# Side-chain substitutions in a minibinder for a STAS/SEC14 domain protein

The target is a STAS/SEC14 domain-containing protein from Hymenobacter. Its binding site spans strand residues, neighboring loops and part of a helix.

Target sequence: MLLNSLSFRTGGQCTLSLEQTDGWLRAVWSGYITSDDAMSGAMDYLAQVGPFHTLYLLNDNTNLRGPWFDSIEWLDRVWLPQAVQLGLRYIAHVVQADTHSDILTLTCSVPITNVLELQLFDDVASAQEWLRACQRPINPLARLSQAVRKP

Starting binder, 91 residues: SEPEKKVEEVEELLEEVDENEDSEPEELLALLRRALRAIHNAIKIVFFYLDAVDEGDEEEIEELEKMLRKLRKYRKKVFRLKPEVTARMRQ

Computed backbone of the complex, before any changes:
């Protein structure tokens, strides 16, 4: 379900969707994204997410171009606390494929807190598999096996 | 060369990661973060040299692209290991 779509002056775009079958929010970035554009999309997340109380975000930078943040201090000090307050617990971040570093500033400055985990991936499939692993309950077949194998 | 030295620094850090696979998860996570930072710095430097290299210097371009392929492989290793280590911390 599409929640919002932002188009920026440089032709860059950000879409935010609720992936109802998978149970996570997905932000997809494309084109040339400046720091101001990235802040705008991050603030849009805060405006849209409240009714859904989702714990999971797939942030897809695969088609993002350019150096979108030159400092992650704003993300760490301003955005993340608010996102966590609104329910965010797991971020799967798919790194940009272009010639510039996506994640240098994120890995250096964004802490893993006792309530939030951010992980990096080269592709959407790997990010999705990790989010599914975070969602999975105790394996029902393993529980049945334990019950059958009583001493 | 500067790109080669940066790749060597990454390889040294990844060697340290392998040597410490049985360390406390917090220590291993710190090493993986250092390795990832070094990988991203090295990738940035390789691209800087690729942007500056003479288009006719096919040998240097090929060497820089080879370094980039190695760095992306190293990054994939770190991307695989980090979630495994943080899962251990949650137990």
């Amino acid at each position: 379900m599409l929640l919002n779509s932002l188009s920026f002056r440089t032709g860059g775009q950000c879409t935010l969707s609720l992936e109802q079958t998978d149970g996570w929010l997905r932000a997809v970035w494309s084109g040339y994204i400046t720091s101001d554009d990235a802040m705008s999309g991050a603030m849009d997340y805060l405006a849209q997410v409240g009714p859904f109380h989702t714990l999971y975000l797939l942030n897809d930078n695969t088609n993002l171009r350019g150096p979108w943040f030159d400092s992650i201090e704003w993300l760490d000090r301003v955005w993340l606390p608010q996102a966590v307050q609104l329910g965010l617990r797991y971020i799967a971040h798919v790194v940009q494929a272009d010639t510039h570093s996506d994640i240098l500033t994120l890995t250096c400055s964004v802490p893993i807190t006792n309530v939030l985990e951010l992980q990096l991936f080269d592709d959407v499939a790997s990010a999705q598999e990790w989010l599914r692993a975070c969602q999975r309950p105790i394996n029902p077949l393993a529980r049945l096996s334990q019950a059958v194998r009583k001493p | 060369s500067e790109p080669e030295k940066k790749v060597e620094e990454v390889e040294e850090l990844l060697e340290e990661v392998d040597e410490n696979e049985d360390s406390e998860p917090e220590e291993l996570l710190a090493l993986l973060r250092r390795a990832l930072r070094a990988i991203h710095n090295a990738i940035k430097i390789v691209f800087f040299y690729l942007d500056a290299v003479d288009e006719g210097d096919e040998e240097e371009i090929e060497e820089l692209e080879k370094m980039l392929r190695k760095l992306r492989k190293y990054r994939k290793k770190v991307f695989r290991l980090k979630p495994e280590v943080t899962a251990r911390m949650r137990q």

All structures and outcomes here are computed predictions, not laboratory measurements. Each trial alters the parent, meaning the best design so far, which stays unless a variant improves on it. Substituted residues are the binder's, and the partners they touch are the target's. Binder positions 29 to 47 lie in helix 2, and 75 to 90 in helix 3.

## Trial 1: Leu29Glu, Pro83Leu

Leu29 grazes the target's Ile112, while Pro83 rests against Gln119 and Trp130. What happens with glutamate in place of Leu29 and leucine in place of Pro83?

The variant is a far poorer predicted binder, with no reliable bound arrangement. Leucine may be too large for proline's spot, though the new charge could also matter.

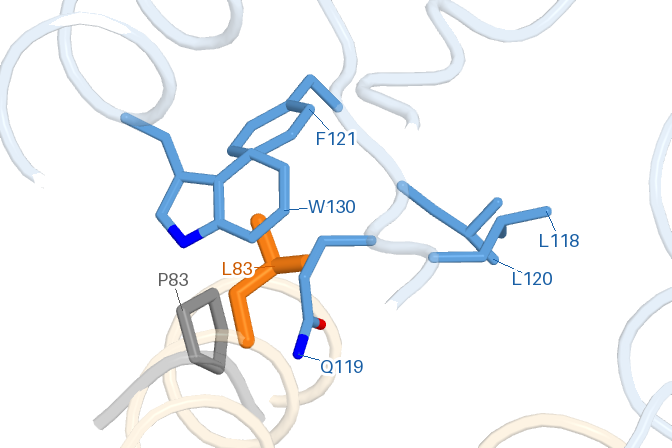
Pro83Leu overlaid on the parent's pose, with the old side chain gray, the new one orange, and target residues including Gln119 and Trp130 blue. Throughout, dashed lines are the polar contacts of just the one model drawn; the text goes by what most predictions agree on, which may be fewer bonds.

## Trial 2: Lys82Arg, Met89Leu

Lys82 only brushes Ile112 and Gln119, and Met89 has no stable partner. How does the design fare with arginine in place of Lys82 and leucine in place of Met89?

It is a better predicted binder and becomes the parent. Arg82 lies against Gln119 and hydrogen-bonds to it and to the Leu118 backbone, while Leu89 stays unengaged. Arginine's branched tip offers several hydrogen-bond donors, a plausible explanation, although neither substitution is tested alone.

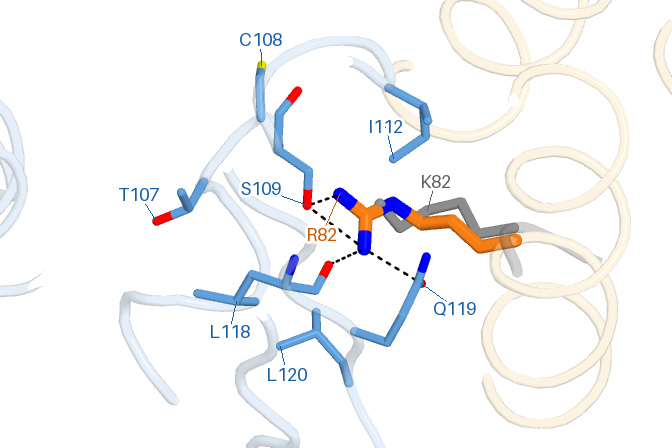
Lys82Arg beside target Ile112, Leu118 and Gln119.

## Trial 3: Pro83Asp, Arg90Glu

Pro83 meets Gln119 and Trp130, and Arg90 forms a salt bridge with Glu117. What follows from aspartate in place of Pro83 and glutamate in place of Arg90?

The pair is computed to be strongly unfavorable, and the binder cannot be placed with confidence. Glu90 probably repels Glu117, and burying aspartate against tryptophan may be costly.

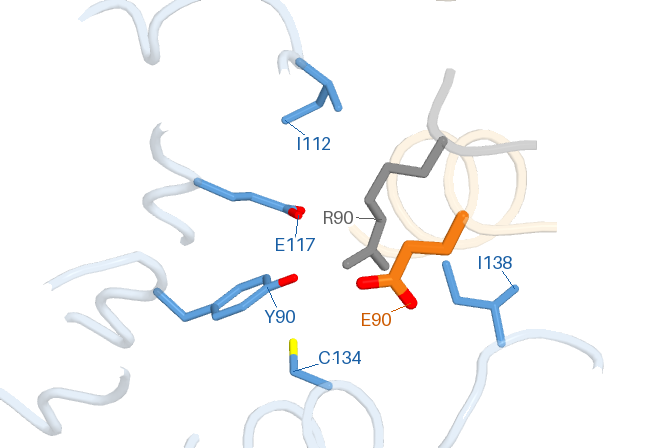
Arg90Glu overlaid on the parent's pose, near target Tyr90 and Glu117.

## Trial 4: Phe79Leu, Arg82Lys

Phe79 nestles among Val95, Leu120, Phe121 and Asp122, while Arg82 bonds to Leu118 and Gln119. What comes of leucine in place of Phe79 and lysine in place of Arg82?

A much poorer predicted binder results. Leu79 reaches only Leu120 and Phe121, and Lys82 keeps just the Gln119 hydrogen bond. Each substitution preserves chemical class, so shape seems to matter too.

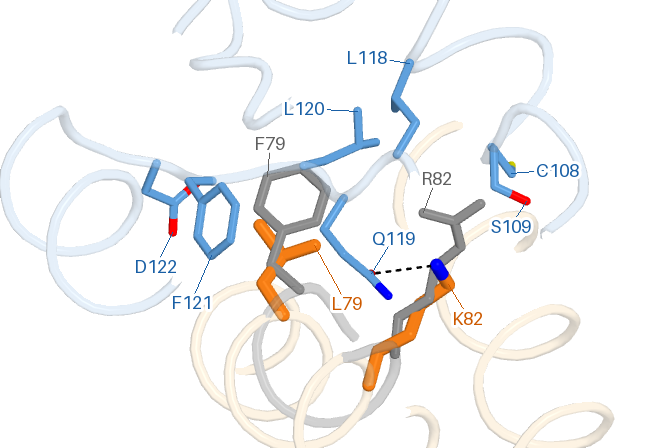
Phe79Leu and Arg82Lys along target Leu118 to Asp122.

## Trial 5: Leu36Val, Thr86Ser

Leu36 leans on Thr105, while Thr86 touches Glu117 and hydrogen-bonds to Gln119. What is the effect of valine in place of Leu36 and serine in place of Thr86?

The change is computed to be unfavorable. Val36 still meets Thr105, and Ser86 keeps the hydrogen bond but leaves Glu117. These modest differences do not clearly explain the result.

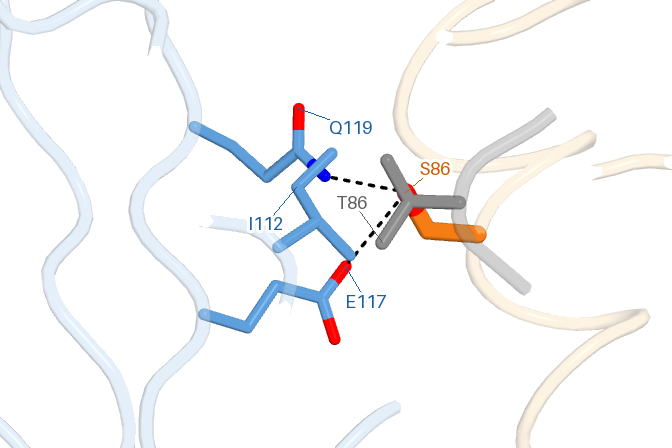
Thr86Ser with target Ile112, Glu117 and Gln119.

## Trial 6: Arg33His, Phe79Ala

Arg33 lies against Cys108, and Phe79 covers the patch around Leu120. What happens with histidine in place of Arg33 and alanine in place of Phe79?

This is a far poorer predicted binder, lacking a dependable pose. Alanine's methyl group probably leaves the largely nonpolar patch uncovered, though His33 may contribute.

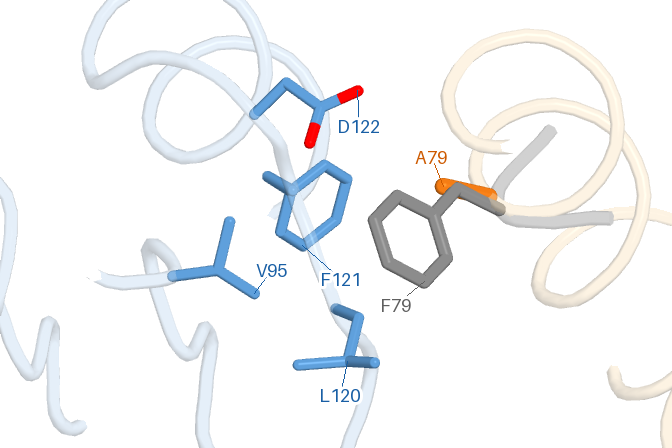
Phe79Ala facing target Val95, Leu120, Phe121 and Asp122.

## Trial 7: Phe79Tyr, Pro83Val, Leu89Glu

Phe79 and Pro83 occupy adjacent surfaces around Phe121 and Trp130, while Leu89 has no lasting contact. What about tyrosine in place of Phe79, valine in place of Pro83 and glutamate in place of Leu89?

Together they are computed to be highly unfavorable, and no trustworthy complex emerges. An added hydroxyl and a branched side chain might disturb a close fit, but their effects cannot be separated.

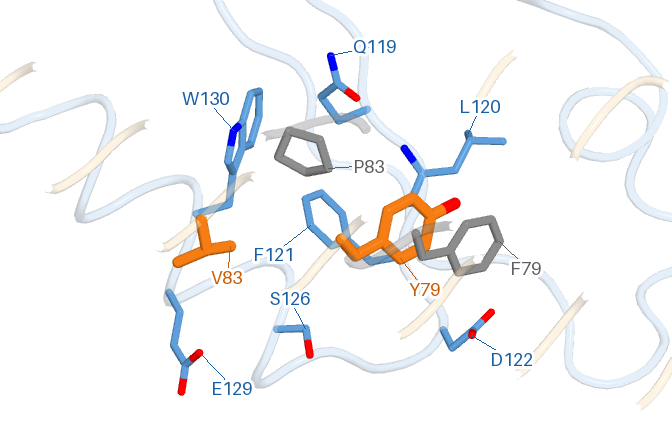
Phe79Tyr and Pro83Val near target Gln119, Phe121 and Trp130.

## Trial 8: Arg33Asp, Ile43Phe, Phe47His

Arg33 contacts Cys108, Ile43 has no regular partner, and Phe47 rests on Thr99. What results from aspartate in place of Arg33, phenylalanine in place of Ile43 and histidine in place of Phe47?

The set is computed to be favorable, and all three carry forward. Phe43 now sits against Thr99, His47 hydrogen-bonds to Thr99 and touches His100, and Asp33 skims Thr107 and Cys108. This polar loop may prefer a combination of packing and hydrogen bonding.

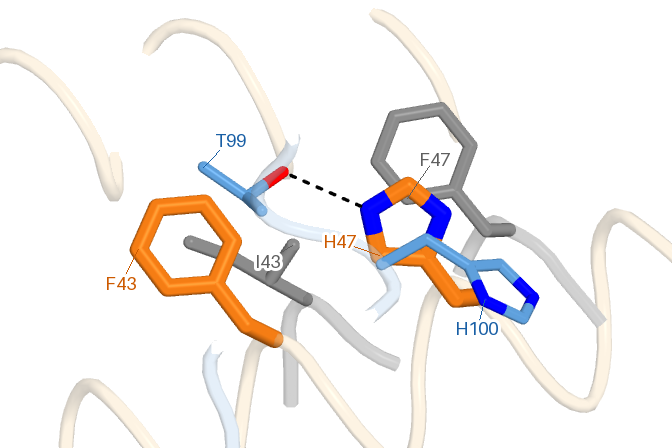
Phe47His and Ile43Phe beside target Thr99 and His100.

## Trial 9: Leu29Gln, Arg37Val, Pro83Gln

Leu29 and Arg37 lightly touch Ile112 and Cys108 respectively, and Pro83 meets Gln119 and Trp130. How do glutamine in place of Leu29, valine in place of Arg37 and glutamine in place of Pro83 fare?

They make a much poorer predicted binder. Both light contacts vanish, Gln83 trades Trp130 for Phe121, and the binder's Lys76 loses its salt bridge to Asp122. A longer residue at 83 may shift helix 3.

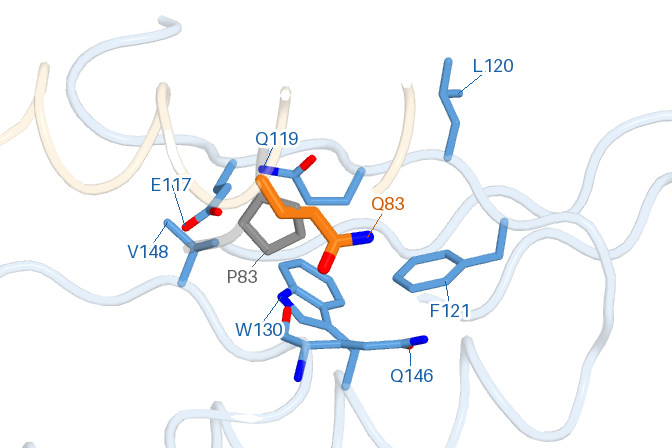
Pro83Gln among target Gln119, Phe121 and Trp130.

## Trial 10: His47Thr, Arg82Leu

His47 engages Thr99 and His100. Arg82 now touches Thr107 and Ile112 besides bonding to Leu118 and Gln119. What follows from threonine in place of His47 and leucine in place of Arg82?

The pair is computed to be very unfavorable, leaving the pose uncertain. Leucine's side chain cannot form arginine's hydrogen bonds, which is probably part of the cost.

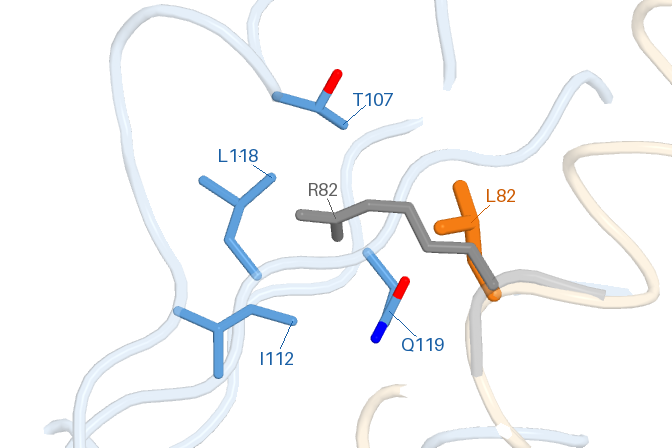
Arg82Leu overlaid on the parent's pose, near target Leu118 and Gln119.

## Trial 11: His47Gln, Thr86Lys

His47 contacts Thr99 and His100, while Thr86 fits against Ile112 and Glu117 and bonds to Gln119. What happens with glutamine in place of His47 and lysine in place of Thr86?

The design is a far poorer predicted binder. Gln47 retains only the Thr99 bond and Lys86 only the Glu117 contact, without a salt bridge. The binder's His40 picks up Ser101. Lysine may be too long here.

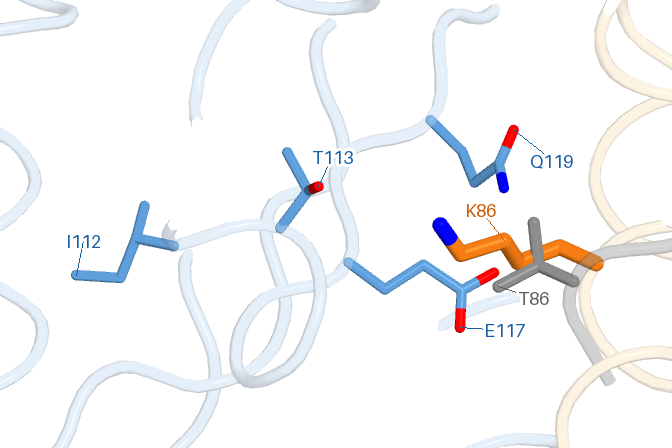
Thr86Lys beside target Ile112, Glu117 and Gln119.

## Trial 12: His47Ser, Phe79Leu, Arg90His

His47 holds the Thr99 loop, Phe79 fills its patch, and Arg90 pairs with Glu117 while hydrogen-bonding to Thr113 and Gln146. What comes of serine in place of His47, leucine in place of Phe79 and histidine in place of Arg90?

The combination is computed to be strongly unfavorable. Ser47 scarcely reaches Thr99, Leu79 again misses Val95 and Asp122, and His90 merely grazes Glu117. Shorter side chains appear to loosen several anchors at once.

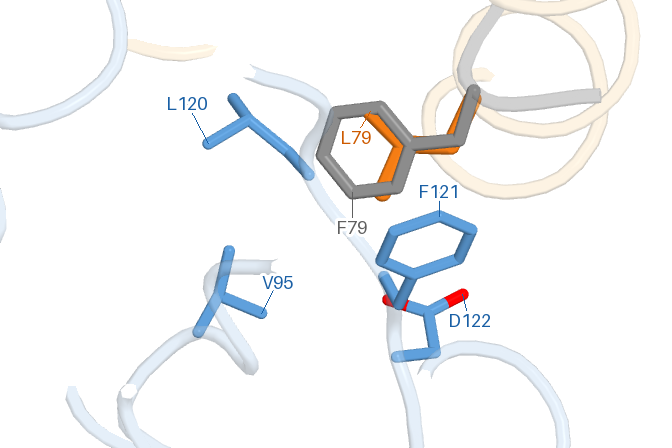
Phe79Leu with target Val95, Leu120, Phe121 and Asp122.

## Trial 13: His47Val, Lys76Glu

His47 bonds to Thr99, and Lys76 forms salt bridges with Asp122 and Asp123. What is the effect of valine in place of His47 and glutamate in place of Lys76?

A poorer predicted binder results. Val47 hardly contacts Thr99, and Glu76 sits near the like-charged Asp122. Repulsion and the lost hydrogen bond probably outweigh a new bond from the binder's Thr86 to Glu117.

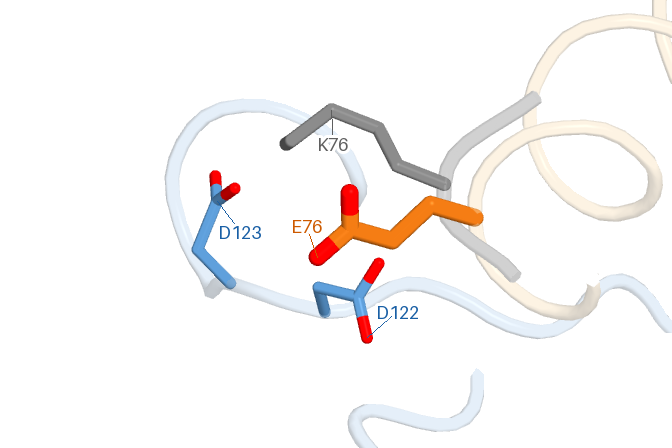
Lys76Glu opposite target Asp122 and Asp123.

## Trial 14: His40Phe, Phe79Tyr

His40 rests on Leu104 and Thr105, and Phe79 spans its patch out to Val95. What about phenylalanine in place of His40 and tyrosine in place of Phe79?

These substitutions are computed to be highly unfavorable. Phe40 moves to Leu106, and Tyr79 loses Val95 while keeping its other partners. The hydroxyl may suit that nonpolar corner badly, although Phe40 could share responsibility.

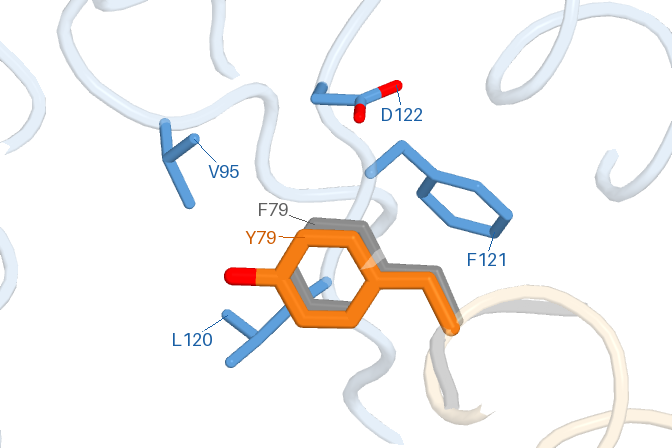
Phe79Tyr near target Val95, Leu120, Phe121 and Asp122.

## Trial 15: Ser1Asn, Asp33Arg, Arg82Asn

Ser1, in a loop, has no consistent partner. Asp33 skims Thr107 and Cys108, and Arg82 bonds to Leu118 and Gln119. How do asparagine in place of Ser1, arginine in place of Asp33 and asparagine in place of Arg82 fare?

The variant is a poorer predicted binder. Asn1 remains free, Arg33 brushes Ser109, and Asn82 keeps only the Gln119 bond. Asparagine is probably too short to reach the Leu118 backbone.

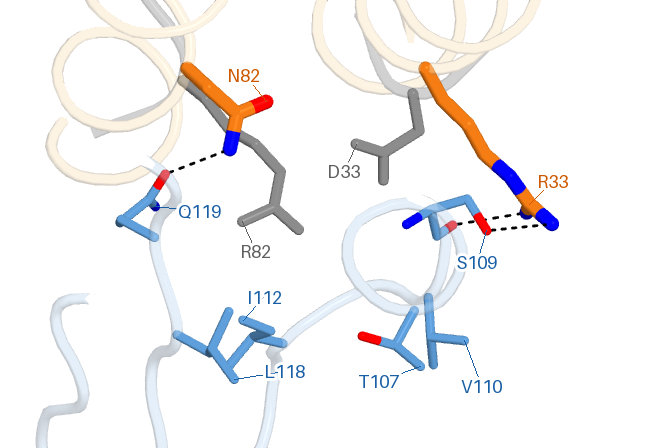
Arg82Asn and Asp33Arg with target Ser109, Leu118 and Gln119.

## Trial 16: His40Tyr, Thr86Gly

His40 lies on Leu104 and Thr105, while Thr86 contacts Ile112, Glu117 and Gln119. What happens with tyrosine in place of His40 and glycine in place of Thr86?

The result is a better predicted binder and the new parent. Tyr40 settles against Asp102, and Gly86 only grazes threonine's former partners. The binder's Arg82 gains packing and a backbone hydrogen bond with Gln119, and its Arg90 meets the target's Tyr90. Glycine usually destabilizes helices, but here it may allow a closer approach. Tyr40 could equally account for the gain.

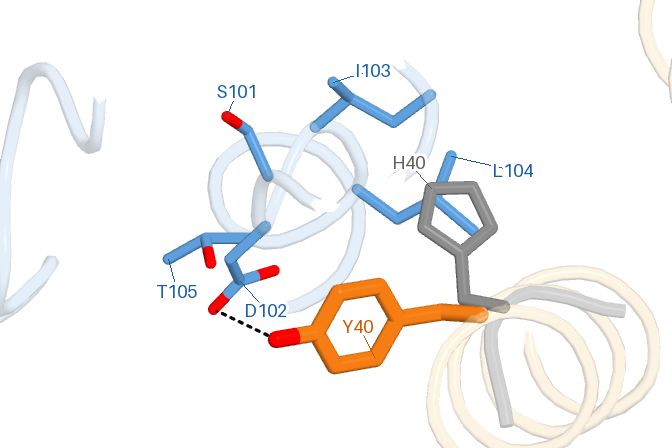
His40Tyr beside target Asp102, Leu104 and Thr105.

## Trial 17: Arg75Phe, Gly86Val

Arg75 lightly touches Val95, Thr99 and Asp122, as Gly86 does Ile112, Glu117 and Gln119. What follows from phenylalanine in place of Arg75 and valine in place of Gly86?

The pair is computed to be strongly unfavorable, with no convincing placement on the target. Valine may add bulk without threonine's hydrogen bond, and Phe75 removes a positive charge near Asp122.

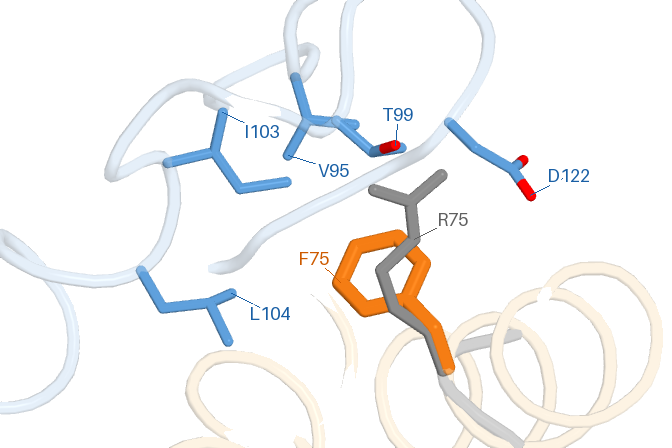
Arg75Phe overlaid on the parent's pose, near target Val95, Thr99 and Asp122.

## The resulting design and what the target wants

The best design comes from trial 16 and is a far better predicted binder than the start. It carries Asp33, Tyr40, Phe43, His47, Arg82, Gly86 and Leu89.

Final sequence: SEPEKKVEEVEELLEEVDENEDSEPEELLALLDRALRAIYNAFKIVHFYLDAVDEGDEEEIEELEKMLRKLRKYRKKVFRLRPEVGARLRQ

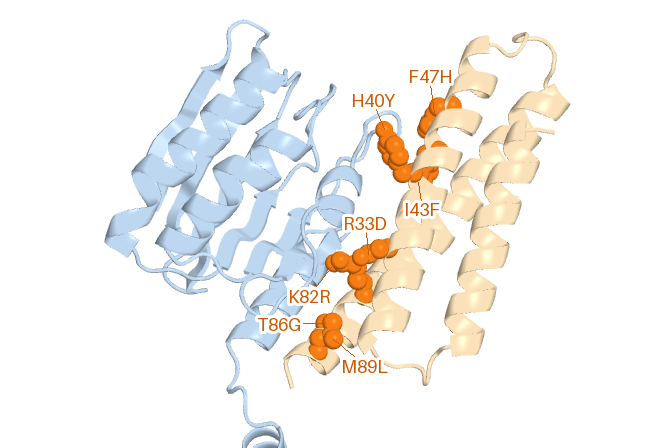
The final complex, with the target pale blue, the binder pale orange and side chains that differ from the start as orange spheres.

Because substitutions come in groups, preferences at single positions remain inferences. On binder helix 3, the predictions favor phenylalanine at 79 for the patch formed by the target's Val95, Leu120 and Phe121, compact proline at 83 against Trp130, and arginine at 82 to hydrogen-bond with Leu118 and Gln119. Positive charges flank this core, with binder Lys76 facing target Asp122 and binder Arg90 facing target Glu117.

On helix 2, they favor phenylalanine at 43 and histidine at 47 against the target's Thr99 loop, along with tyrosine at 40 when helix 3 has glycine at 86. They disfavor designs with acidic residues at 76 or 90, smaller or hydroxyl-bearing side chains at 79, lysine or valine at 86, or any tested replacement of His47, Arg82 or Pro83.